The target was a STAS domain-containing protein from Desulfobacteraceae.

Target sequence: MEIIQENTKGVEIFSVKGSLDSNTSTEFETRIYAALESGQRKLILNLEDLEYISSAGIRVMLKTTKDLKRMEGTVVLCALQDYVKEVFDIAGFDGYLNIEKSLEEAMVKI

Starting nanobody, numbered sequentially along the chain: QVQLVESGGGLVQPGRSLRLSCAASGYTFSDAVMAWYRQAPGKQRELVASIISEDFTNYADSVKGRFTISRDNGKNTVYLQMNSLKPEDTAVYYCNVAGRGYWGQGTQVTVSS

Folding the sequences together gives this model.
Amino acid sequence: MEIIQENTKGVEIFSVKGSLDSNTSTEFETRIYAALESGQRKLILNLEDLEYISSAGIRVMLKTTKDLKRMEGTVVLCALQDYVKEVFDIAGFDGYLNIEKSLEEAMVKI
Amino acid sequence: QVQLVESGGGLVQPGRSLRLSCAASGYTFSDAVMAWYRQAPGKQRELVASIISEDFTNYADSVKGRFTISRDNGKNTVYLQMNSLKPEDTAVYYCNVAGRGYWGQGTQVTVSS
């Protein structure tokens, strides 16, 4: 797993490459919450290069979404590969998570 | 080698209950999204229920309130409790590891008077 983190116009963008599973999700969560501790409240998770997600990875995304809502912030997921999108569809999260087709659309939404 | 084995199917009268089990070997469920699908003769396979954790489950509208999915990670097993069975629930039921393409061979459920 590789995470590239950048800030553009007050939006913290996490680009995640590879797999989010029980072995890698702890580092992902740690980086997200470090950004929240520094005051970031607008996050984009760019999943263009994410090839696999497990229940552990999904729980981090659900927790992040809930916590940011409570902090009056927002997280948007974008660019899901078909395989990862299928997992989200099966899990029933389409109406719960903010998901956009591309990073460009996510930047407009946020 | 990943193997999924469904069991617990059978012939039952309408209004009765069945509990399906799906045991895995060669794969650890604790980090997986698990699902139950069903396929009736001449119809497409359809999602019945999915589970991430005990707190996050999803159900097809046709089974909400009647079916309950659960998991026991210590036994590496997922369950489908099917109550108030109807003839339209007749199908082969399959368990699946979401997004991985791992499927069991299925267990037949037949609901008929």

Every structure and outcome described here is a model's prediction, and none was measured in an experiment.

The first variant was S30M/S50P. In the binder's CDR1, the backbone of S30 hydrogen-bonded to target S55, while S50 in CDR2 lay against target I90 and bonded to its backbone. Predicted binding held steady versus the starting design, which was retained. M30 found no lasting contact, and P50 kept the packing against I90 without the hydrogen bond, suggesting that neither original bond was essential.

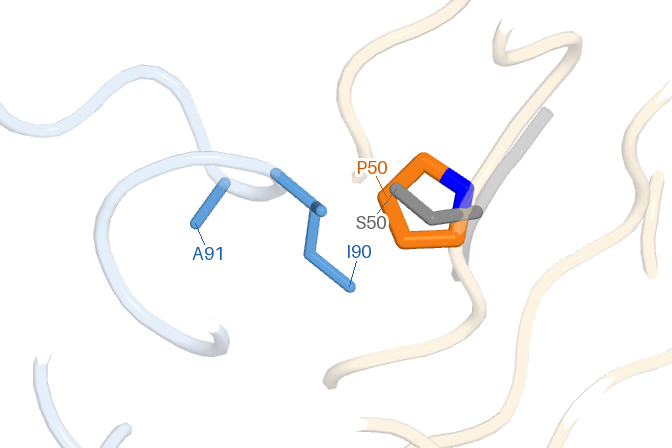
S50P is shown with target I90 and A91, with the old side chain in gray, the new one in orange and target residues in blue. Here and below, any dashes link polar atoms that lie close in one sampled model; a bond that most other predictions lack is treated as absent in the text.

D31P/S50D changed the same serine along with D31 in CDR1, which hydrogen-bonded to target S22 and S54 despite lying near the like charge of target D21. Relative to the starting design, the pair made the nanobody a far poorer predicted binder. It could not be placed reliably on the target. Proline cannot make the aspartate's side-chain bonds, and a carboxylate beside target I90 could be costly to bury, so either mutation may have been responsible.

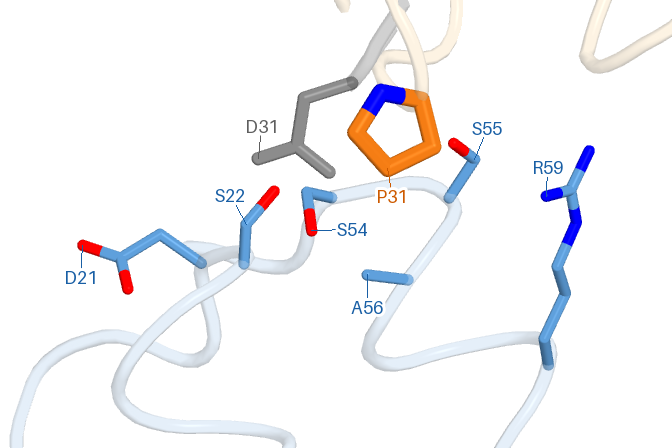
D31P is shown with target D21, S22, S54 and S55.

A98V/G99F enlarged two CDR3 residues: A98 rested on target I90, and G99 grazed target Y83 and V87. Against the starting design, modelled binding was weaker. No dependable pose emerged, although crowding against this helical part of the target was a plausible cause.

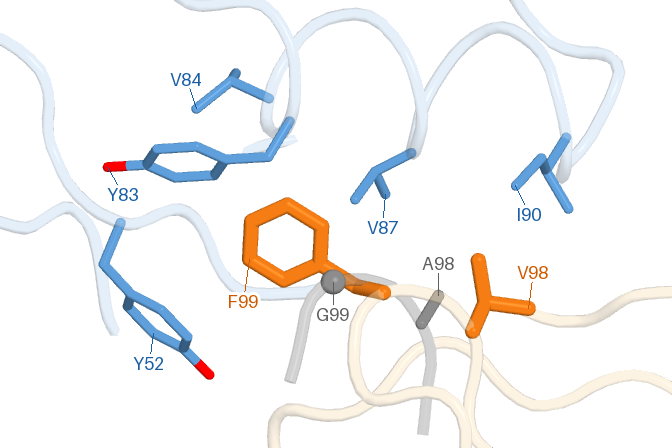
A98V/G99F is shown with target Y83, V87 and I90.

S50V/N58L replaced two polar CDR2 residues with hydrophobic ones. Both had hydrogen-bonded to the backbone of target I90, and N58 also lay against target A91 and G92. Predicted binding deteriorated sharply versus the starting design, and the binding geometry was uncertain. Neither new side chain could satisfy a backbone polar group. Since the S50 bond had been dispensable in the first variant, suspicion fell on the loss of N58 or on valine's branched shape.

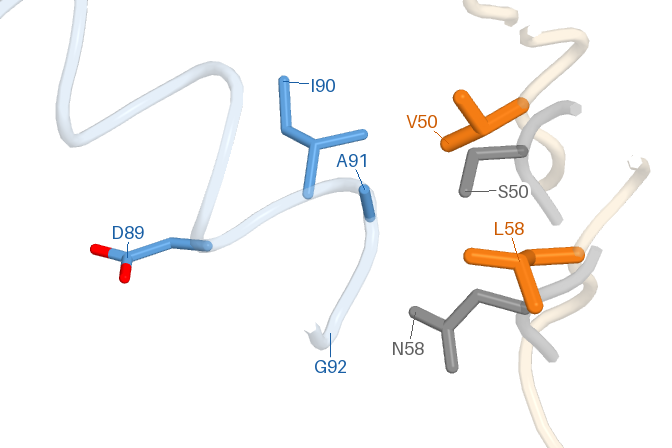
S50V/N58L is shown with target I90, A91 and G92.

V33T/A35R altered CDR1, where V33 touched target S55 and A35 only brushed target I90. Relative to the starting design, it gave a much poorer computed binder, with no trustworthy pose. A long, charged arginine may have fitted badly beside I90, but its effect could not be separated from that of the more polar threonine.

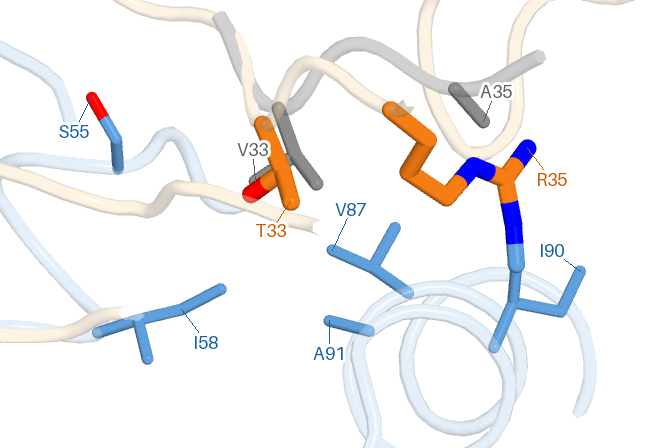
V33T/A35R is shown with target S55, V87 and I90.

A98F changed only the binder alanine that rested on target I90. Compared with the starting design, predicted binding was far weaker. The new contacts could not be established, but the simplest inference was that a site suited to a methyl group had no room for a phenyl ring.

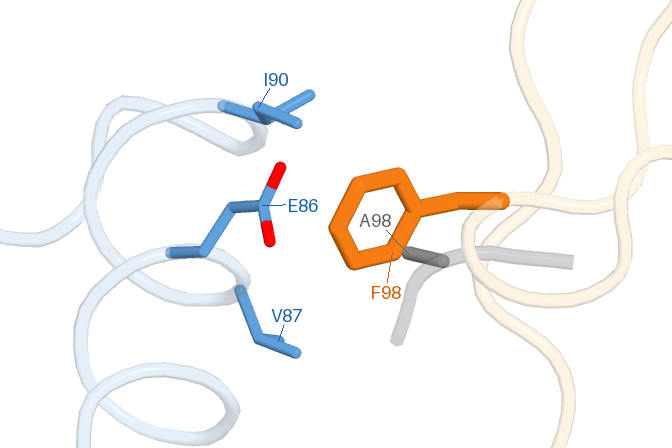
A98F is shown with target E86, V87 and I90.

N58Q/A98V lengthened the binder amide that bonded to the backbone of target I90 and enlarged the alanine touching that same residue. Modelled binding fell steeply versus the starting design, and no reliable complex was obtained. Glutamine may have overshot the hydrogen-bond geometry, or valine may have crowded I90. Every variant that enlarged A98 had now lost ground.

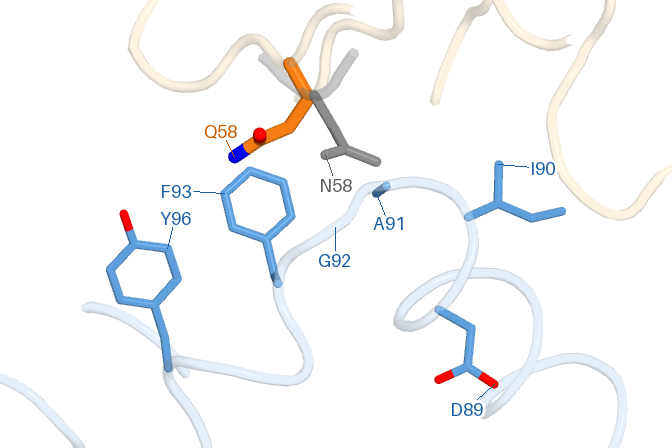
N58Q is shown with target I90, A91 and G92.

D31Y/G99L put bulky residues in place of the binder aspartate bonded to target S22 and S54 and the glycine near target Y83 and V87. Relative to the starting design, this made a far poorer predicted binder. Without a credible pose, lost hydrogen bonds in CDR1 and crowding or reduced flexibility in CDR3 all remained possible explanations.

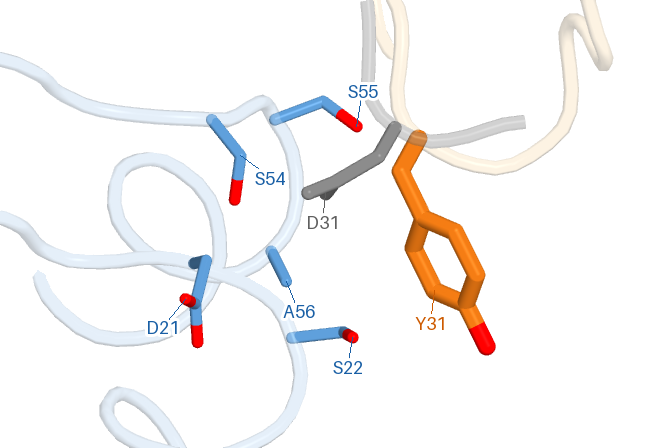
D31Y is shown with target D21, S22, S54 and S55.

V33Y/N58F introduced rings at binder V33, which touched target S55, and N58, which met target I90, A91 and G92. Against the starting design, computed binding was much weaker. The nanobody's placement was unresolved. Tyrosine may have been too large for its site, and phenylalanine could not replace the asparagine's hydrogen bond.

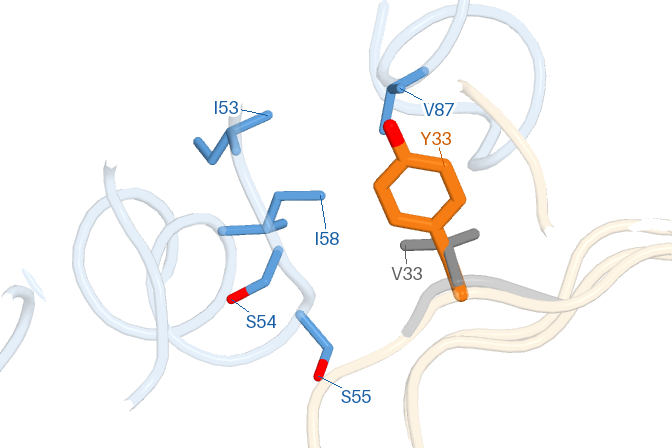
V33Y is shown with target S54, S55, I58 and V87, with the variant laid onto the earlier design's pose.

T28D added a negative charge at a CDR1 position that had no persistent contact with the target. Predicted binding held level with the starting design, so the mutation was not kept. D28 did not engage the target either, which probably explained the indifference, although a few nearby contacts shifted.

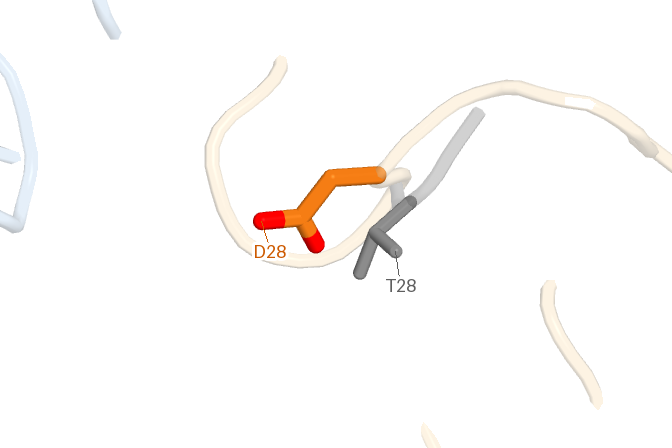
T28D is shown with no target residue close enough to be drawn.

F56D exchanged a CDR2 phenylalanine, which lay against target L62 and F93, for a small acidic residue. Relative to the starting design, it made the nanobody a better predicted binder, and this became the best design so far. D56 only skimmed F93, so its own contacts did not explain the gain. Elsewhere, binder D31 gained a hydrogen bond to target S55 as binder S30 lost one, and binder V33 and A98 both reached target V87. The interface may have settled differently, but most of these shifts had also appeared with T28D, without benefit.

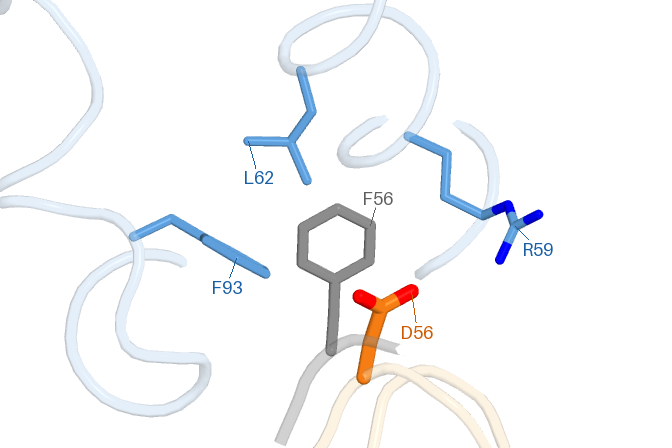
F56D is shown with target R59, L62 and F93.

R100H, made on the F56D background, replaced the CDR3 arginine that leaned on target Y52. Against the best design so far, modelled binding was far weaker. H100 still touched that tyrosine, while binder I52 lost its contact with target I58. Contact alone was apparently insufficient, and arginine's reach or its positive charge, which can interact favorably with an aromatic ring, may have mattered.

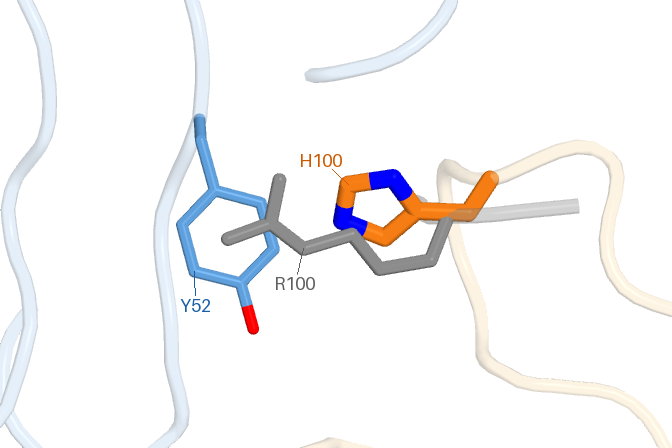
R100H is shown with target Y52.

D31N removed the charge from the binder aspartate near target D21. By then D31 was bonding to the side chains of target S22, S54 and S55 and to the backbones of S22 and A56. Predicted binding deteriorated greatly versus the best design so far. N31 kept only a bond to S22 and a backbone-to-backbone bond with S55, and binder N58 lost its bond to target I90. A carboxylate accepts hydrogen bonds through both oxygens, and its fit to this cluster of hydroxyls and backbone amides seemed to outweigh any repulsion from D21.

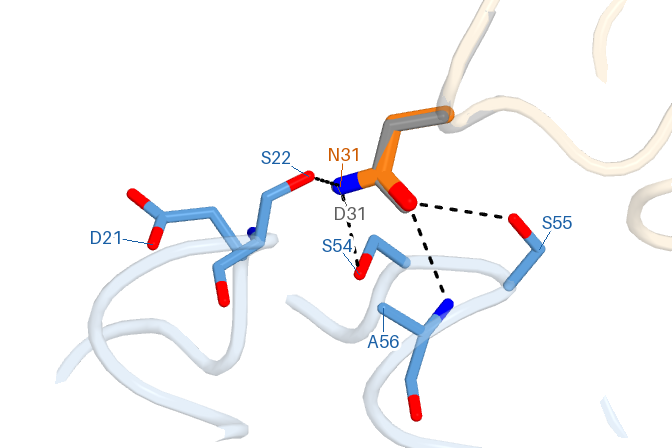
D31N is shown with target D21, S22, S54, S55 and A56.

T28D/I52Y revisited the noncontacting position 28 and changed I52 in CDR2, which sat against target S55, I58, A91 and F93. Relative to the best design so far, the pair gave a better computed binder, and both mutations were carried forward with F56D. Binder Y52 kept the packing against S55, I58 and F93 and added hydrogen bonds with S55 and the backbone of target R59. Around it, the backbone of binder A32 bonded to S55 as D31 gave up a bond there, and binder V33 and N58 shifted contacts onto target A91.

D28 still touched nothing steadily and had been neutral alone, so the tyrosine was the likelier source of the gain. A ring bearing a hydroxyl plausibly suited a patch that mixed hydrophobic side chains with accessible backbone.

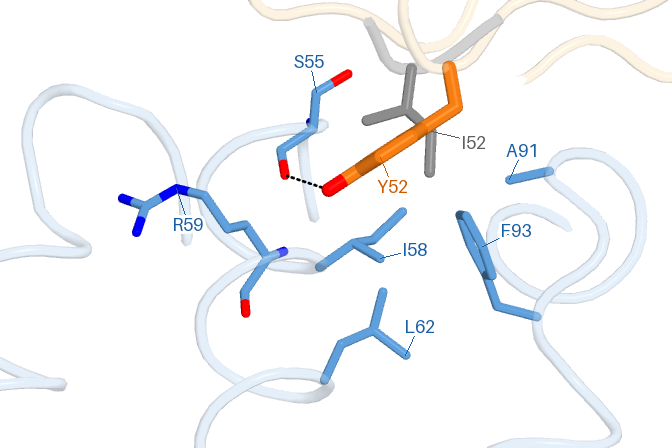
I52Y is shown with target S55, I58, R59 and F93.

F29I/D56Y paired a mutation at binder F29, which had no stable target contact, with another at D56, which now rested on target F93. Against the best design so far, predicted binding was stronger, and both mutations were kept. Y56 packed against F93 and hydrogen-bonded to the backbone of target G92, while I29 remained out of contact. That bond could explain why tyrosine served where phenylalanine had been worth replacing. However, the neighboring residue 52 had also changed since then, and an indirect effect of I29 on CDR1 could not be excluded.

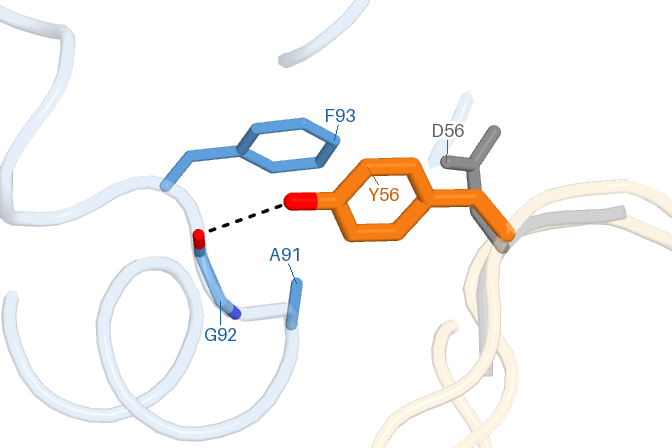
D56Y is shown with target A91, G92 and F93.

Y27F/Y56W replaced two binder tyrosines: Y27 in CDR1 hydrogen-bonded to target Y52, and Y56 engaged target G92 and F93. Modelled binding held about steady versus the best design so far, and neither mutation was adopted. F27 lost its contact, whereas W56 bonded to the backbone of target A91 and lay against target F93 and Y96. Either both changes mattered little, or the broader tryptophan contact offset the missing hydroxyl at 27.

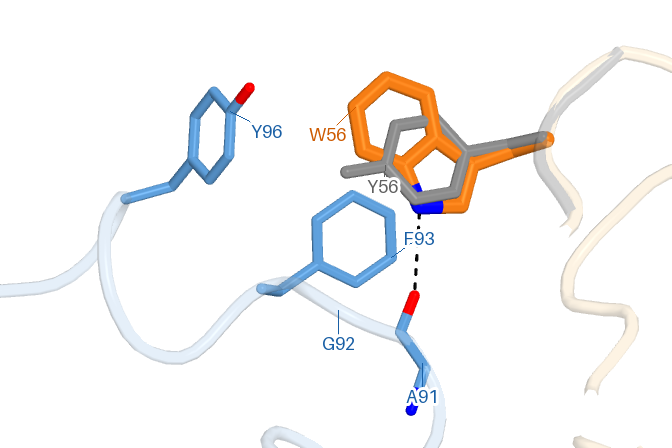
Y56W is shown with target A91, G92, F93 and Y96.

Y52N/R100S shortened binder Y52, which covered target S55, I58 and F93, and binder R100, which lay on the target's own Y52. Relative to the best design so far, the result was a far poorer predicted binder. N52 scarcely reached S55, although S100 still touched the target tyrosine. Binder Y56 lost its hold on target G92 and F93, and new contacts elsewhere, including a bond from binder Y37 to target E86, did not compensate. Removing the ring may have loosened CDR2, but replacing R100 alone had already been costly, so both mutations could have contributed.

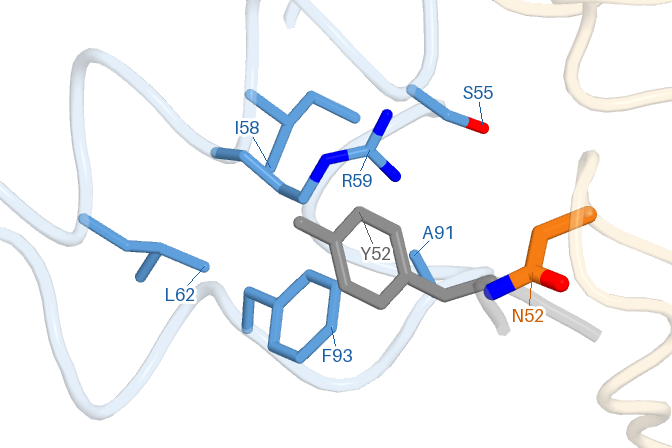
Binder Y52N is shown with target S55, I58 and F93.

The best design overall came from the F29I/D56Y variant and differed from the start by T28D/F29I/I52Y/F56Y. Its predicted binding was far better than that of the starting nanobody, and its interface was modelled with confidence.

Final sequence: QVQLVESGGGLVQPGRSLRLSCAASGYDISDAVMAWYRQAPGKQRELVASIYSEDYTNYADSVKGRFTISRDNGKNTVYLQMNSLKPEDTAVYYCNVAGRGYWGQGTQVTVSS

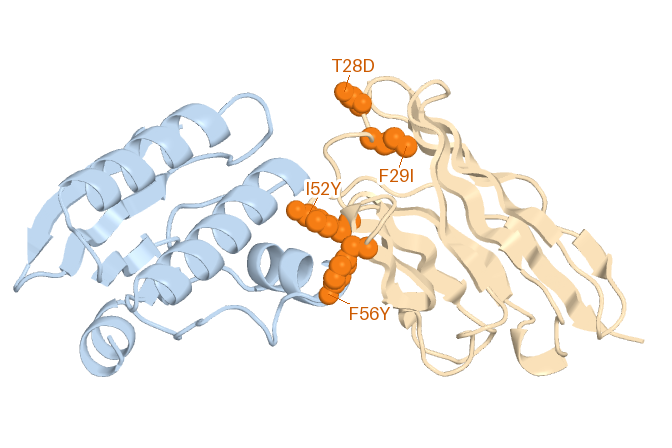
The final complex is shown with the target in pale blue, the binder in pale orange and the side chains that differ from the start as orange spheres.

For this target, the predictions favored a binder with aspartate at 31 to bond with target S22, S54 and the A56 backbone, and arginine at 100 against target Y52. They favored tyrosine at binder 52, over target S55, I58 and F93. Beside it, they supported a hydrogen-bonding aromatic at 56, either tyrosine or perhaps tryptophan, although neither was tested alone. The target patch formed by V87, I90 and A91 was best met by the binder's original residues: V33, L47 and S50 for packing, a small A98, and N58 to bond to the backbone. Binder positions 28 to 30 appeared tolerant of change.

The predictions argued most directly against asparagine at 31, histidine at 100 and a large ring at 98, each of which was very costly alone. Replacing binder V33, A35, N58 or G99, or shrinking residue 52, also looked unfavorable, but that evidence came only from paired mutations.